# A nanobody against an actinomycete response regulator

A tyrosine stands on one helix of the target, a few positions ahead of two leucines. The protein is a two-component system response regulator from Actinomycetes, possibly just one domain of it, and the binder was a nanobody. Every structure and every effect on binding described here was predicted by computation, not measured.

Target sequence: MDDSRHEVRRAGRTVELSPTEYRLLNYLLSHQGHVLSRAQILEAVWQYDFGGDTVVVERFISNLRRKIDQGHAPLLHTVRGVGYTLREQAHK

Starting nanobody: QVQLVESGGGLAQAGGSLRLSCAASGRSINSYAMAWFRQPPGKEREFVAAGSWSGDLTYYADSVKGRFTISRDNAKNTVYLQMNSLKPEDTAVYYCAAGLRFLAVRSEKWAYWGQGTQVTVSS

Predicted complex (target, then binder):
Amino acid sequence: MDDSRHEVRRAGRTVELSPTEYRLLNYLLSHQGHVLSRAQILEAVWQYDFGGDTVVVERFISNLRRKIDQGHAPLLHTVRGVGYTLREQAHK
Amino acid sequence: QVQLVESGGGLAQAGGSLRLSCAASGRSINSYAMAWFRQPPGKEREFVAAGSWSGDLTYYADSVKGRFTISRDNAKNTVYLQMNSLKPEDTAVYYCAAGLRFLAVRSEKWAYWGQGTQVTVSS
Repeated sequence: MDDSRHEVRRAGRTVELSPTEYRLLNYLLSHQGHVLSRAQILEAVWQYDFGGDTVVVERFISNLRRKIDQGHAPLLHTVRGVGYTLREQAHK
Repeated sequence: QVQLVESGGGLAQAGGSLRLSCAASGRSINSYAMAWFRQPPGKEREFVAAGSWSGDLTYYADSVKGRFTISRDNAKNTVYLQMNSLKPEDTAVYYCAAGLRFLAVRSEKWAYWGQGTQVTVSS
């Protein structure tokens, strides 16, 4: 695990992230625009093997969404039945 | 394809400020995540800051947090790095970079690069 974290800002404001939330965001950003399954995220962020419970992924996605998207155009999207992706919305 | 040209470098005193510009041509920066890297004397190129395609999400190396701000002006097709509270260790050639589809702090993940602008901070 990297002992340092990059400072993250949304719309100019610093966003305080836990170490796990930072790793989750970093993983999503590394695959920006691609839909990642809960299993992929669990393995990449928590290094779980087969049969790992993916409920923790949902909780951390919810926390991250609250911290980066609340009050802003959403960056973090749920693709029902598939997983999650981070991407920027087109203009309204 | 996209061409990037940095400017605004120069000599600064410790504690001072500089604003770097990266003018893009050939393509709109709306299509790219944009980043600044730097190469200190005798060292490898290192990550400084990056912003998402809209600029709404930005991230910064720990060494520059609270001091540097990346921004963009899509109408001018230009990316900026505002550098405040400069330190001698900020001395480096600063490079603007563009990427198509991912976050990266590693330089090999960025497709397009400018030629760099020198920043020198005296103690």

Numbering runs sequentially along each chain, without an antibody scheme. Each mutant was made from the baseline, the best design up to that point. The first baseline was the starting nanobody, which could not be placed reliably on the target.

## The CDR2 and CDR3 loops

The first mutant had asparagine in place of Trp53 and tyrosine in place of Leu57, both in CDR2, with glutamine in place of Leu103 in CDR3. None of the old residues had known contacts. Predicted affinity fell, and the binding mode stayed uncertain.

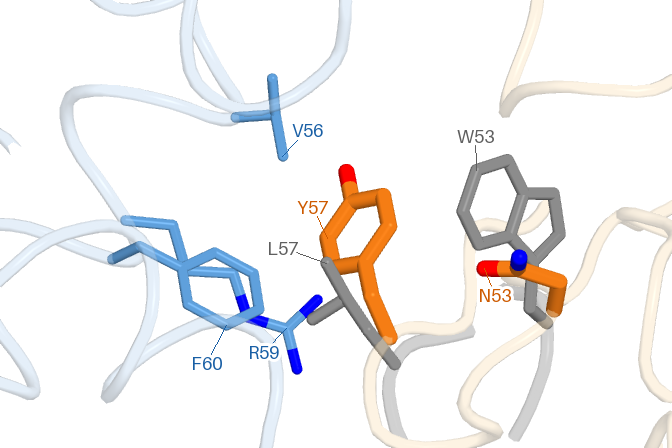
Tyr57 and Asn53 with target Val56, Arg59 and Phe60, the old binder laid onto the new pose; in close-ups, old side chains are gray, new ones orange and target residues blue. The close-ups each come from a single predicted structure, whose polar contacts are dashed; the text goes by what most predictions agree on, which may be fewer bonds.

Histidine in place of Ser54 came with valine in place of Leu57, enlarging one CDR2 side chain and shortening another. Predicted binding was weaker, again without a dependable pose.

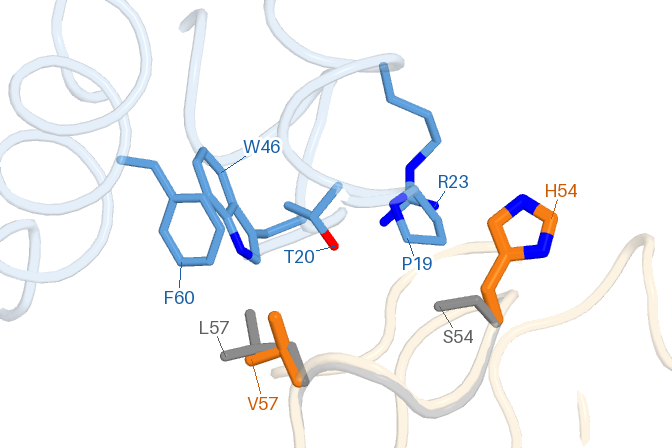
Val57 and His54 with target Pro19, Arg23, Trp46 and Phe60.

Another CDR2 mutant put proline in place of Ser54, alanine in place of Gly55, arginine in place of Leu57 and valine in place of Thr58. The set was computed to be unfavorable. Proline and alanine restrict a backbone, but no trustworthy contacts showed whether that mattered.

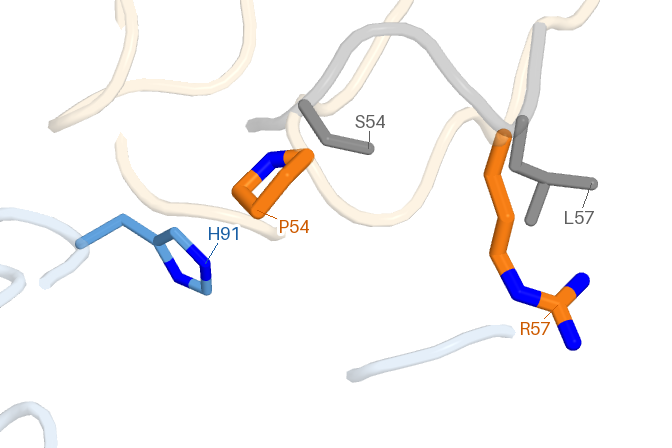
Arg57 and Pro54 with target His91.

Lysine in place of Ser52 was paired with tyrosine in place of Leu57. Predicted affinity fell with these larger side chains, and no clear interface emerged.

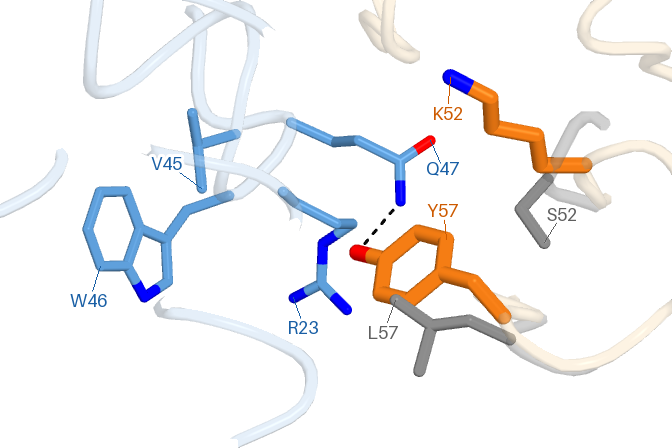
Tyr57 and Lys52 with target Arg23, Trp46 and Gln47.

Arginine in place of Ser52 and leucine in place of Arg101 moved a positive charge from CDR3 to CDR2. Predicted binding was weaker, for reasons the unresolved pose could not reveal.

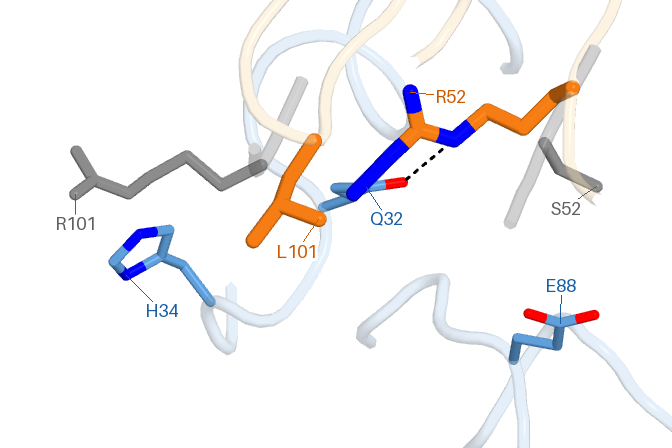
Leu101 and Arg52 with target Gln32, His34 and Glu88.

Arginine in place of both Leu57 and Leu103 exchanged two hydrophobic side chains for charged ones. This was computed to be unfavorable, and the nanobody still lacked a convincing position.

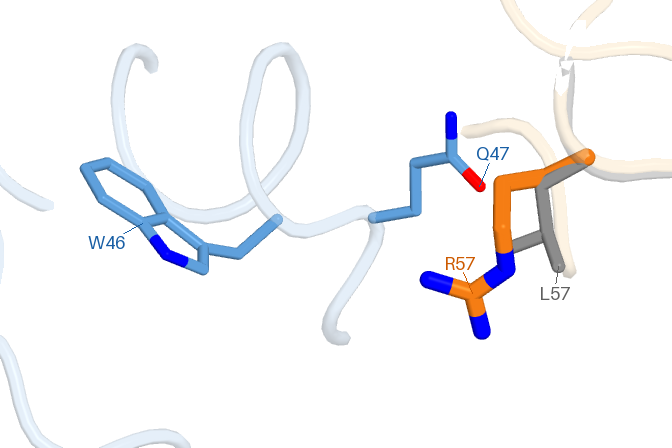
Arg57 with target Trp46 and Gln47.

## The CDR2 strand and the middle of CDR3

Glycine in place of Asp56 and serine in place of Leu103 trimmed a side chain in each loop. Predicted affinity fell, with no reliable contacts to explain it.

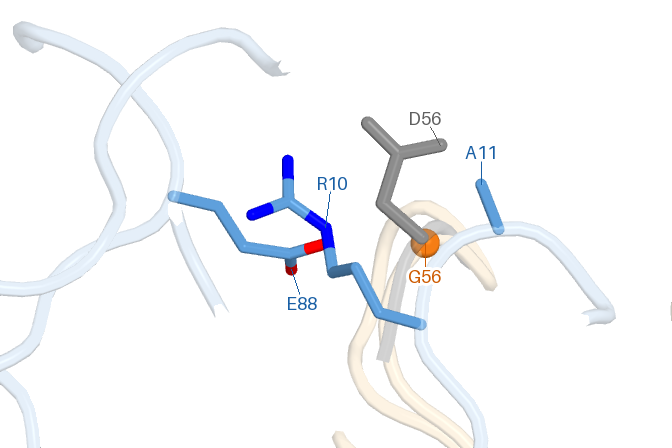
Gly56 with target Arg10, Ala11 and Glu88.

Serine in place of Leu103 appeared again, now with phenylalanine in place of Tyr59 at the end of CDR2. Neither old residue had an established partner. Predicted affinity rose, and this mutant became the baseline.

A defined pose appeared, with the binder's Phe59 resting against target Val8, Tyr22, Leu25 and Leu29, while Ser103 made no lasting contact. That largely nonpolar patch plausibly suited a ring without a hydroxyl, which is costly to bury unpaired. The two mutations were not separated, however.

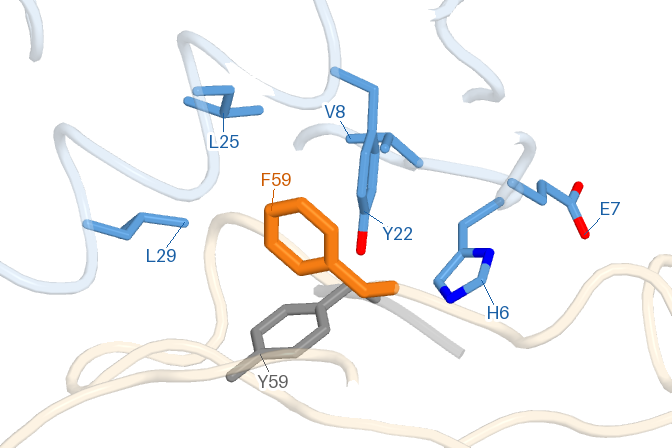
Phe59 with target Val8, Tyr22, Leu25 and Leu29.

The next mutant had glutamate in place of Asp56, tyrosine in place of Phe59 and threonine in place of Val105. Asp56 had shared a backbone hydrogen bond with target Ala11, Phe59 had covered the nonpolar patch, and Val105 had leaned on target His6. Predicted binding was much weaker, and the pose became uncertain. The restored hydroxyl at position 59 was a reasonable suspect, though it did not come alone.

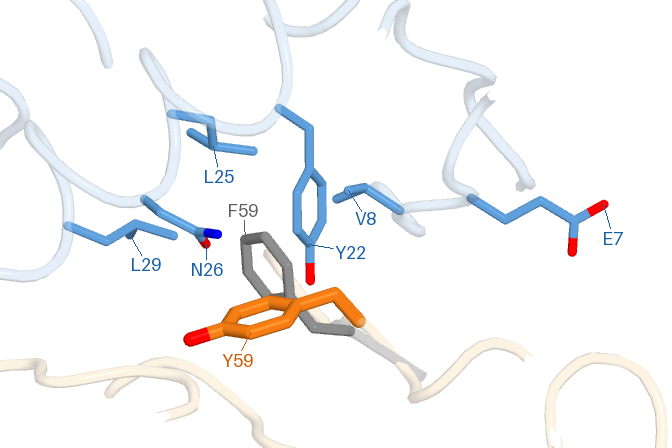
Tyr59 with target Val8, Tyr22, Leu25 and Leu29.

Tyrosine in place of both Trp53 and Leu57 was combined with alanine in place of Arg101 and leucine in place of Phe102. Trp53 had lain against target Gln32 and Glu88, and Leu57 against target Arg10, Leu29 and Leu75. Arg101 had grazed target Ser30 and His31, while Phe102 had met target Leu29. Predicted affinity fell sharply and no firm pose remained. Reshaping several packed side chains at once probably spoiled the fit.

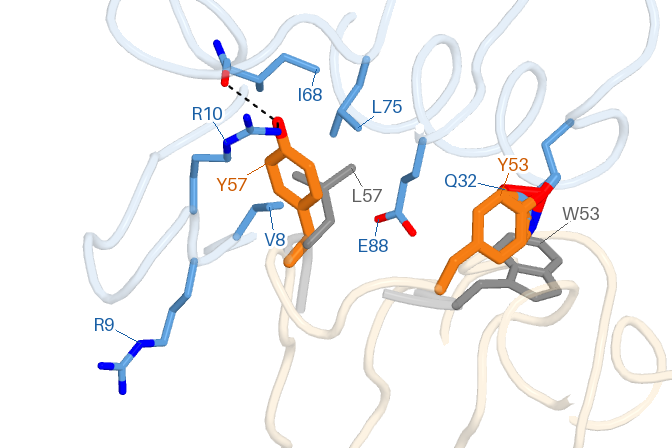
Tyr57 and Tyr53 with target Arg10, Gln32, Leu75 and Glu88.

A CDR3 mutant carried asparagine in place of Phe102, arginine in place of Ser103 and alanine in place of Val105. Phe102 had touched target Leu29 and Val105 target His6; Ser103 had no steady partner. The combination was computed to be strongly unfavorable, leaving the binding mode unresolved. A small polar amide may have been poor cover for Leu29.

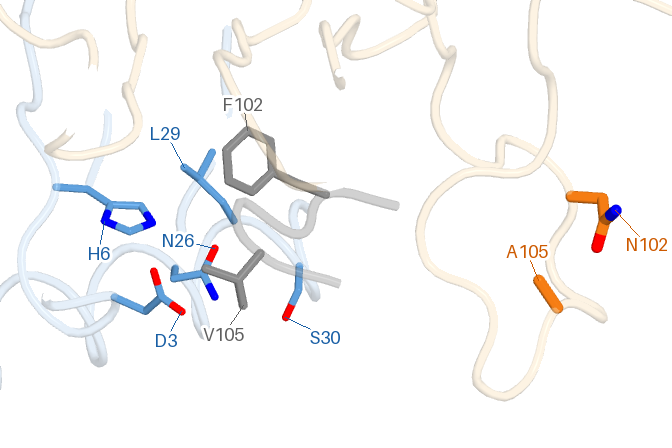
Ala105 and Asn102 with target His6, Asn26 and Leu29, laid onto the baseline pose.

## The CDR2 turn and its flanks

Leucine in place of Gly55 came with glutamate in place of Asp56. Gly55 had made no regular contact, and Asp56 had its backbone bond to target Ala11. Predicted binding was stronger, and both mutations entered the baseline.

Glu56 kept the backbone bond and added a salt bridge to target Arg10, while Leu55 just brushed target Glu88. Glutamate's extra methylene probably brought the charge within reach of the arginine, although Leu55 may also have contributed.

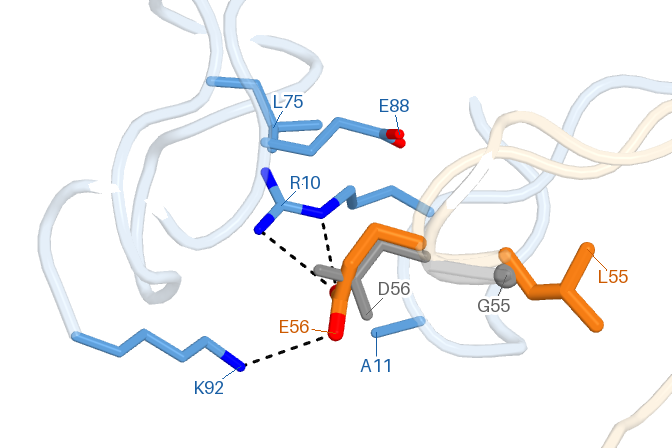
Glu56 and Leu55 with target Arg10, Ala11, Leu75 and Glu88.

Arginine in place of Ser54, valine in place of Leu57, proline in place of Thr58 and tyrosine in place of Phe59 were tried together. Ser54 had hydrogen-bonded to target Glu88, and Leu57 had sat against target Arg10 and Leu75. Thr58 had paired backbones with target Arg9, next to Phe59 on the nonpolar patch. Predicted affinity fell steeply, and the pose was no longer dependable. Proline lacks a backbone NH and could have broken the pairing, while shorter valine and the returning hydroxyl could have harmed packing.

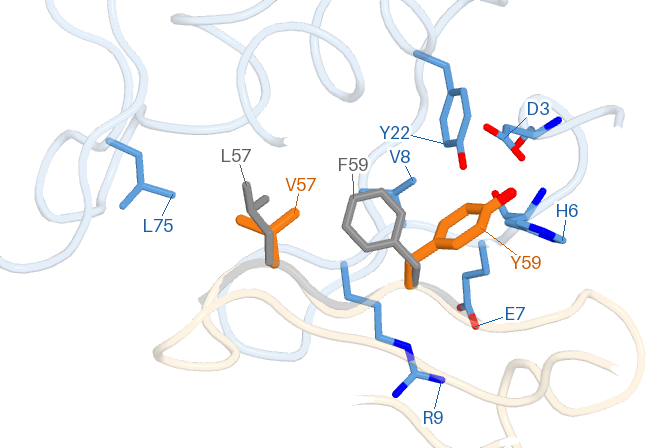
Val57 and Tyr59 with target Val8, Arg9, Tyr22 and Leu75, laid onto the baseline pose.

Leucine in place of Trp53 accompanied glutamate in place of Leu57. Trp53 had contacted target Gln32 and, through its backbone, target Glu88; Leu57 had contacted target Arg10 and Leu75. Predicted binding was far weaker, with no credible pose. A carboxylate beside Leu75 was likely costly despite the nearby arginine, and losing the large indole may have added to it.

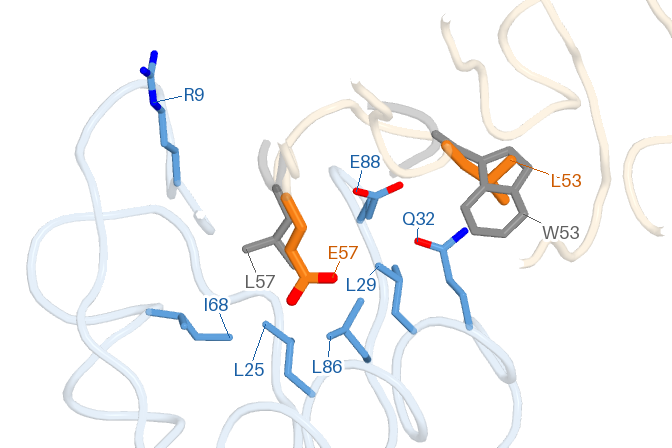
Glu57 and Leu53 with target Leu25, Leu29, Gln32 and Glu88, laid onto the baseline pose.

Arginine in place of Glu56 and leucine in place of Phe59 altered the partners of target Arg10 and the nonpolar patch, respectively. The pair was computed to be highly unfavorable, and the placement became doubtful. Arginine presumably faced a like charge, and leucine may have covered the patch less fully than a ring.

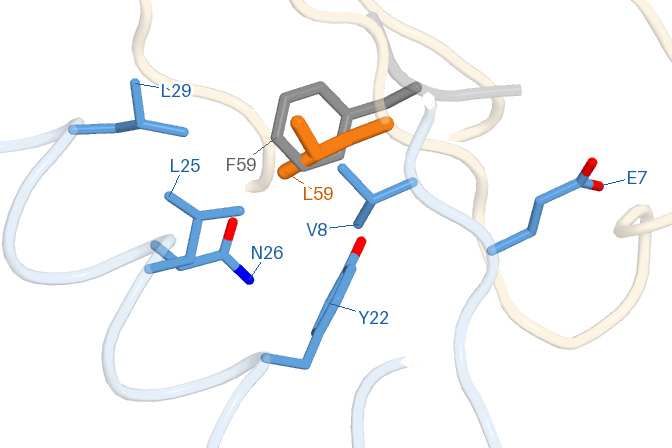
Leu59 with target Val8, Tyr22, Leu25 and Leu29.

## The three CDRs and the target's strands

In CDR1, valine in place of Ile29 and aspartate in place of Ser31 changed residues with no stable contacts. The same mutant had arginine in place of Ser54, which had hydrogen-bonded to target Glu88, and glutamine in place of Thr58, the backbone partner of target Arg9. Predicted affinity rose, and all four were carried forward.

Arg54 formed a salt bridge with Glu88. Gln58 kept the pairing with Arg9 and added a hydrogen bond to the backbone of target Gly12. The CDR1 residues still had no steady partners, so the longer polar side chains of CDR2 were the likelier cause, though neither was tested alone.

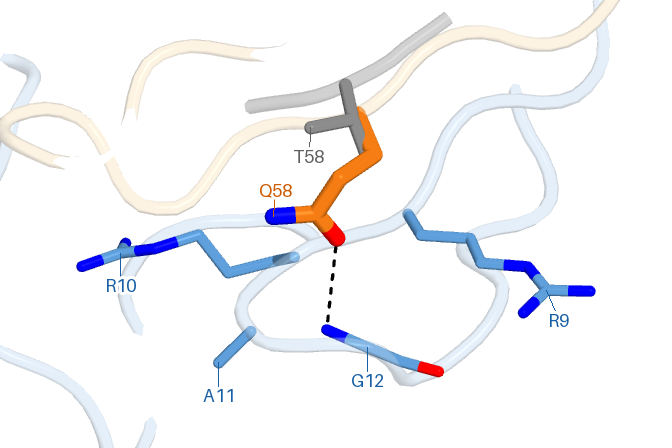
Gln58 with target Arg9, Arg10, Ala11 and Gly12.

Another mutant had glutamate in place of Arg54, asparagine in place of Leu55, leucine in place of Glu56 and aspartate in place of Leu57. Arg54 and Glu56 had held the salt bridges. Leu55 had by now settled against target Gln32, Leu75, Leu86 and Glu88, and Leu57 against target Arg10, Leu29 and Leu75. Predicted affinity fell a long way, and no reliable pose survived. Removing both ion pairs and making both leucines polar probably mismatched the whole turn.

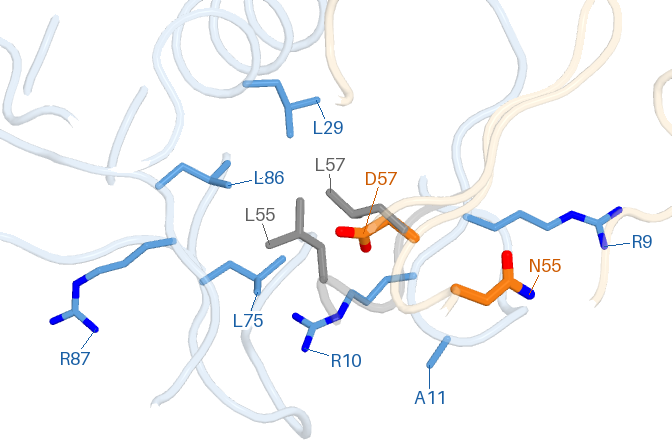
Asn55 and Asp57 with target Arg10, Leu29, Leu75 and Leu86, laid onto the baseline pose.

Tyrosine in place of both Leu55 and Glu56 came with asparagine in place of Phe102. The old residues had, in order, packed by target Leu75 and Leu86, paired with target Arg10, and touched target Leu29. Predicted binding was much weaker and the interface ill defined. Crowding at 55, lost charge at 56 and lost nonpolar contact at 102 were all plausible causes.

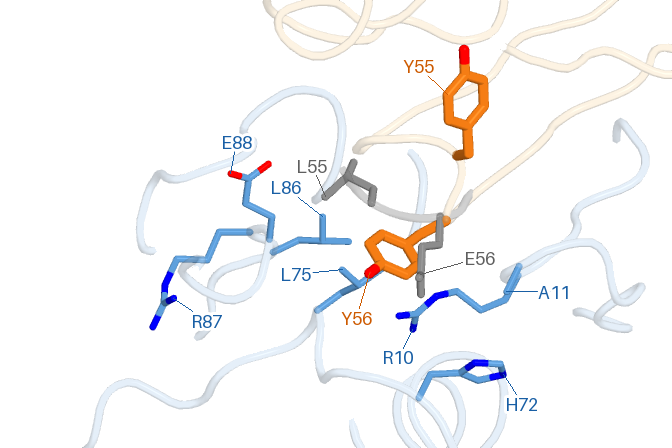
Tyr55 and Tyr56 with target Arg10, Leu75, Leu86 and Glu88, laid onto the baseline pose.

Isoleucine in place of Met34 in CDR1 was combined with leucine in place of Arg101 and aspartate in place of Val105. Met34 had no regular target contact, Arg101 had hydrogen-bonded to the backbone of target Ser30, and Val105 had rested on target His6. The set was computed to be favorable and became the baseline.

Ile34 and Leu101 made no persistent contacts, and Asp105 only skimmed target Asn26, while the binder's Phe59 gained contact with target His6. These shifts did not clearly explain the gain.

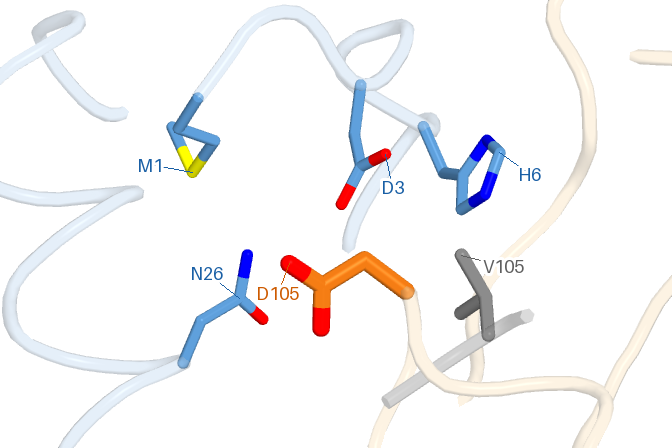
Asp105 with target Met1, Asp3, His6 and Asn26.

## The whole interface

That last baseline was the best design. Its predicted binding was far stronger than the starting nanobody's, and its modelled interface was moderately confident.

Best design: QVQLVESGGGLAQAGGSLRLSCAASGRSVNDYAIAWFRQPPGKEREFVAAGSWRLELQFYADSVKGRFTISRDNAKNTVYLQMNSLKPEDTAVYYCAAGLLFSADRSEKWAYWGQGTQVTVSS

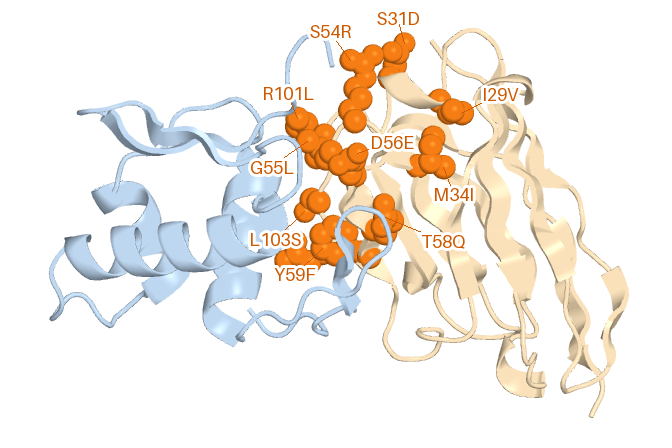
The final complex, with the target pale blue, the binder pale orange and side chains that differ from the start as orange spheres.

The predictions favored an interface carried by CDR2 positions 54 to 59, although mutations always came in groups and individual roles remain inferences. Phe59 covered target His6, Val8, Tyr22, Leu25 and Leu29. Leu55 and Leu57 supplied aliphatic packing around target Leu75, and Phe102 of CDR3 helped cover target Leu29.

Around this core, the models preferred a positive side chain at 54 for target Glu88 and a long acidic one at 56 for target Arg10. Binder positions 56, 58 and 60 paired their backbones with target Ala11, Arg9 and Glu7, and Gln58 also reached target Gly12. From the framework, Phe47 met target His6 and Lys65 met target Glu7.

The predictions argued against tyrosine or leucine at 59, proline at 58, and reversed charges at 54 or 56. Every mutant that replaced Trp53, Leu57 or Phe102 also had weaker predicted binding, so the computed results favored keeping all three and, especially, keeping charge out of position 57.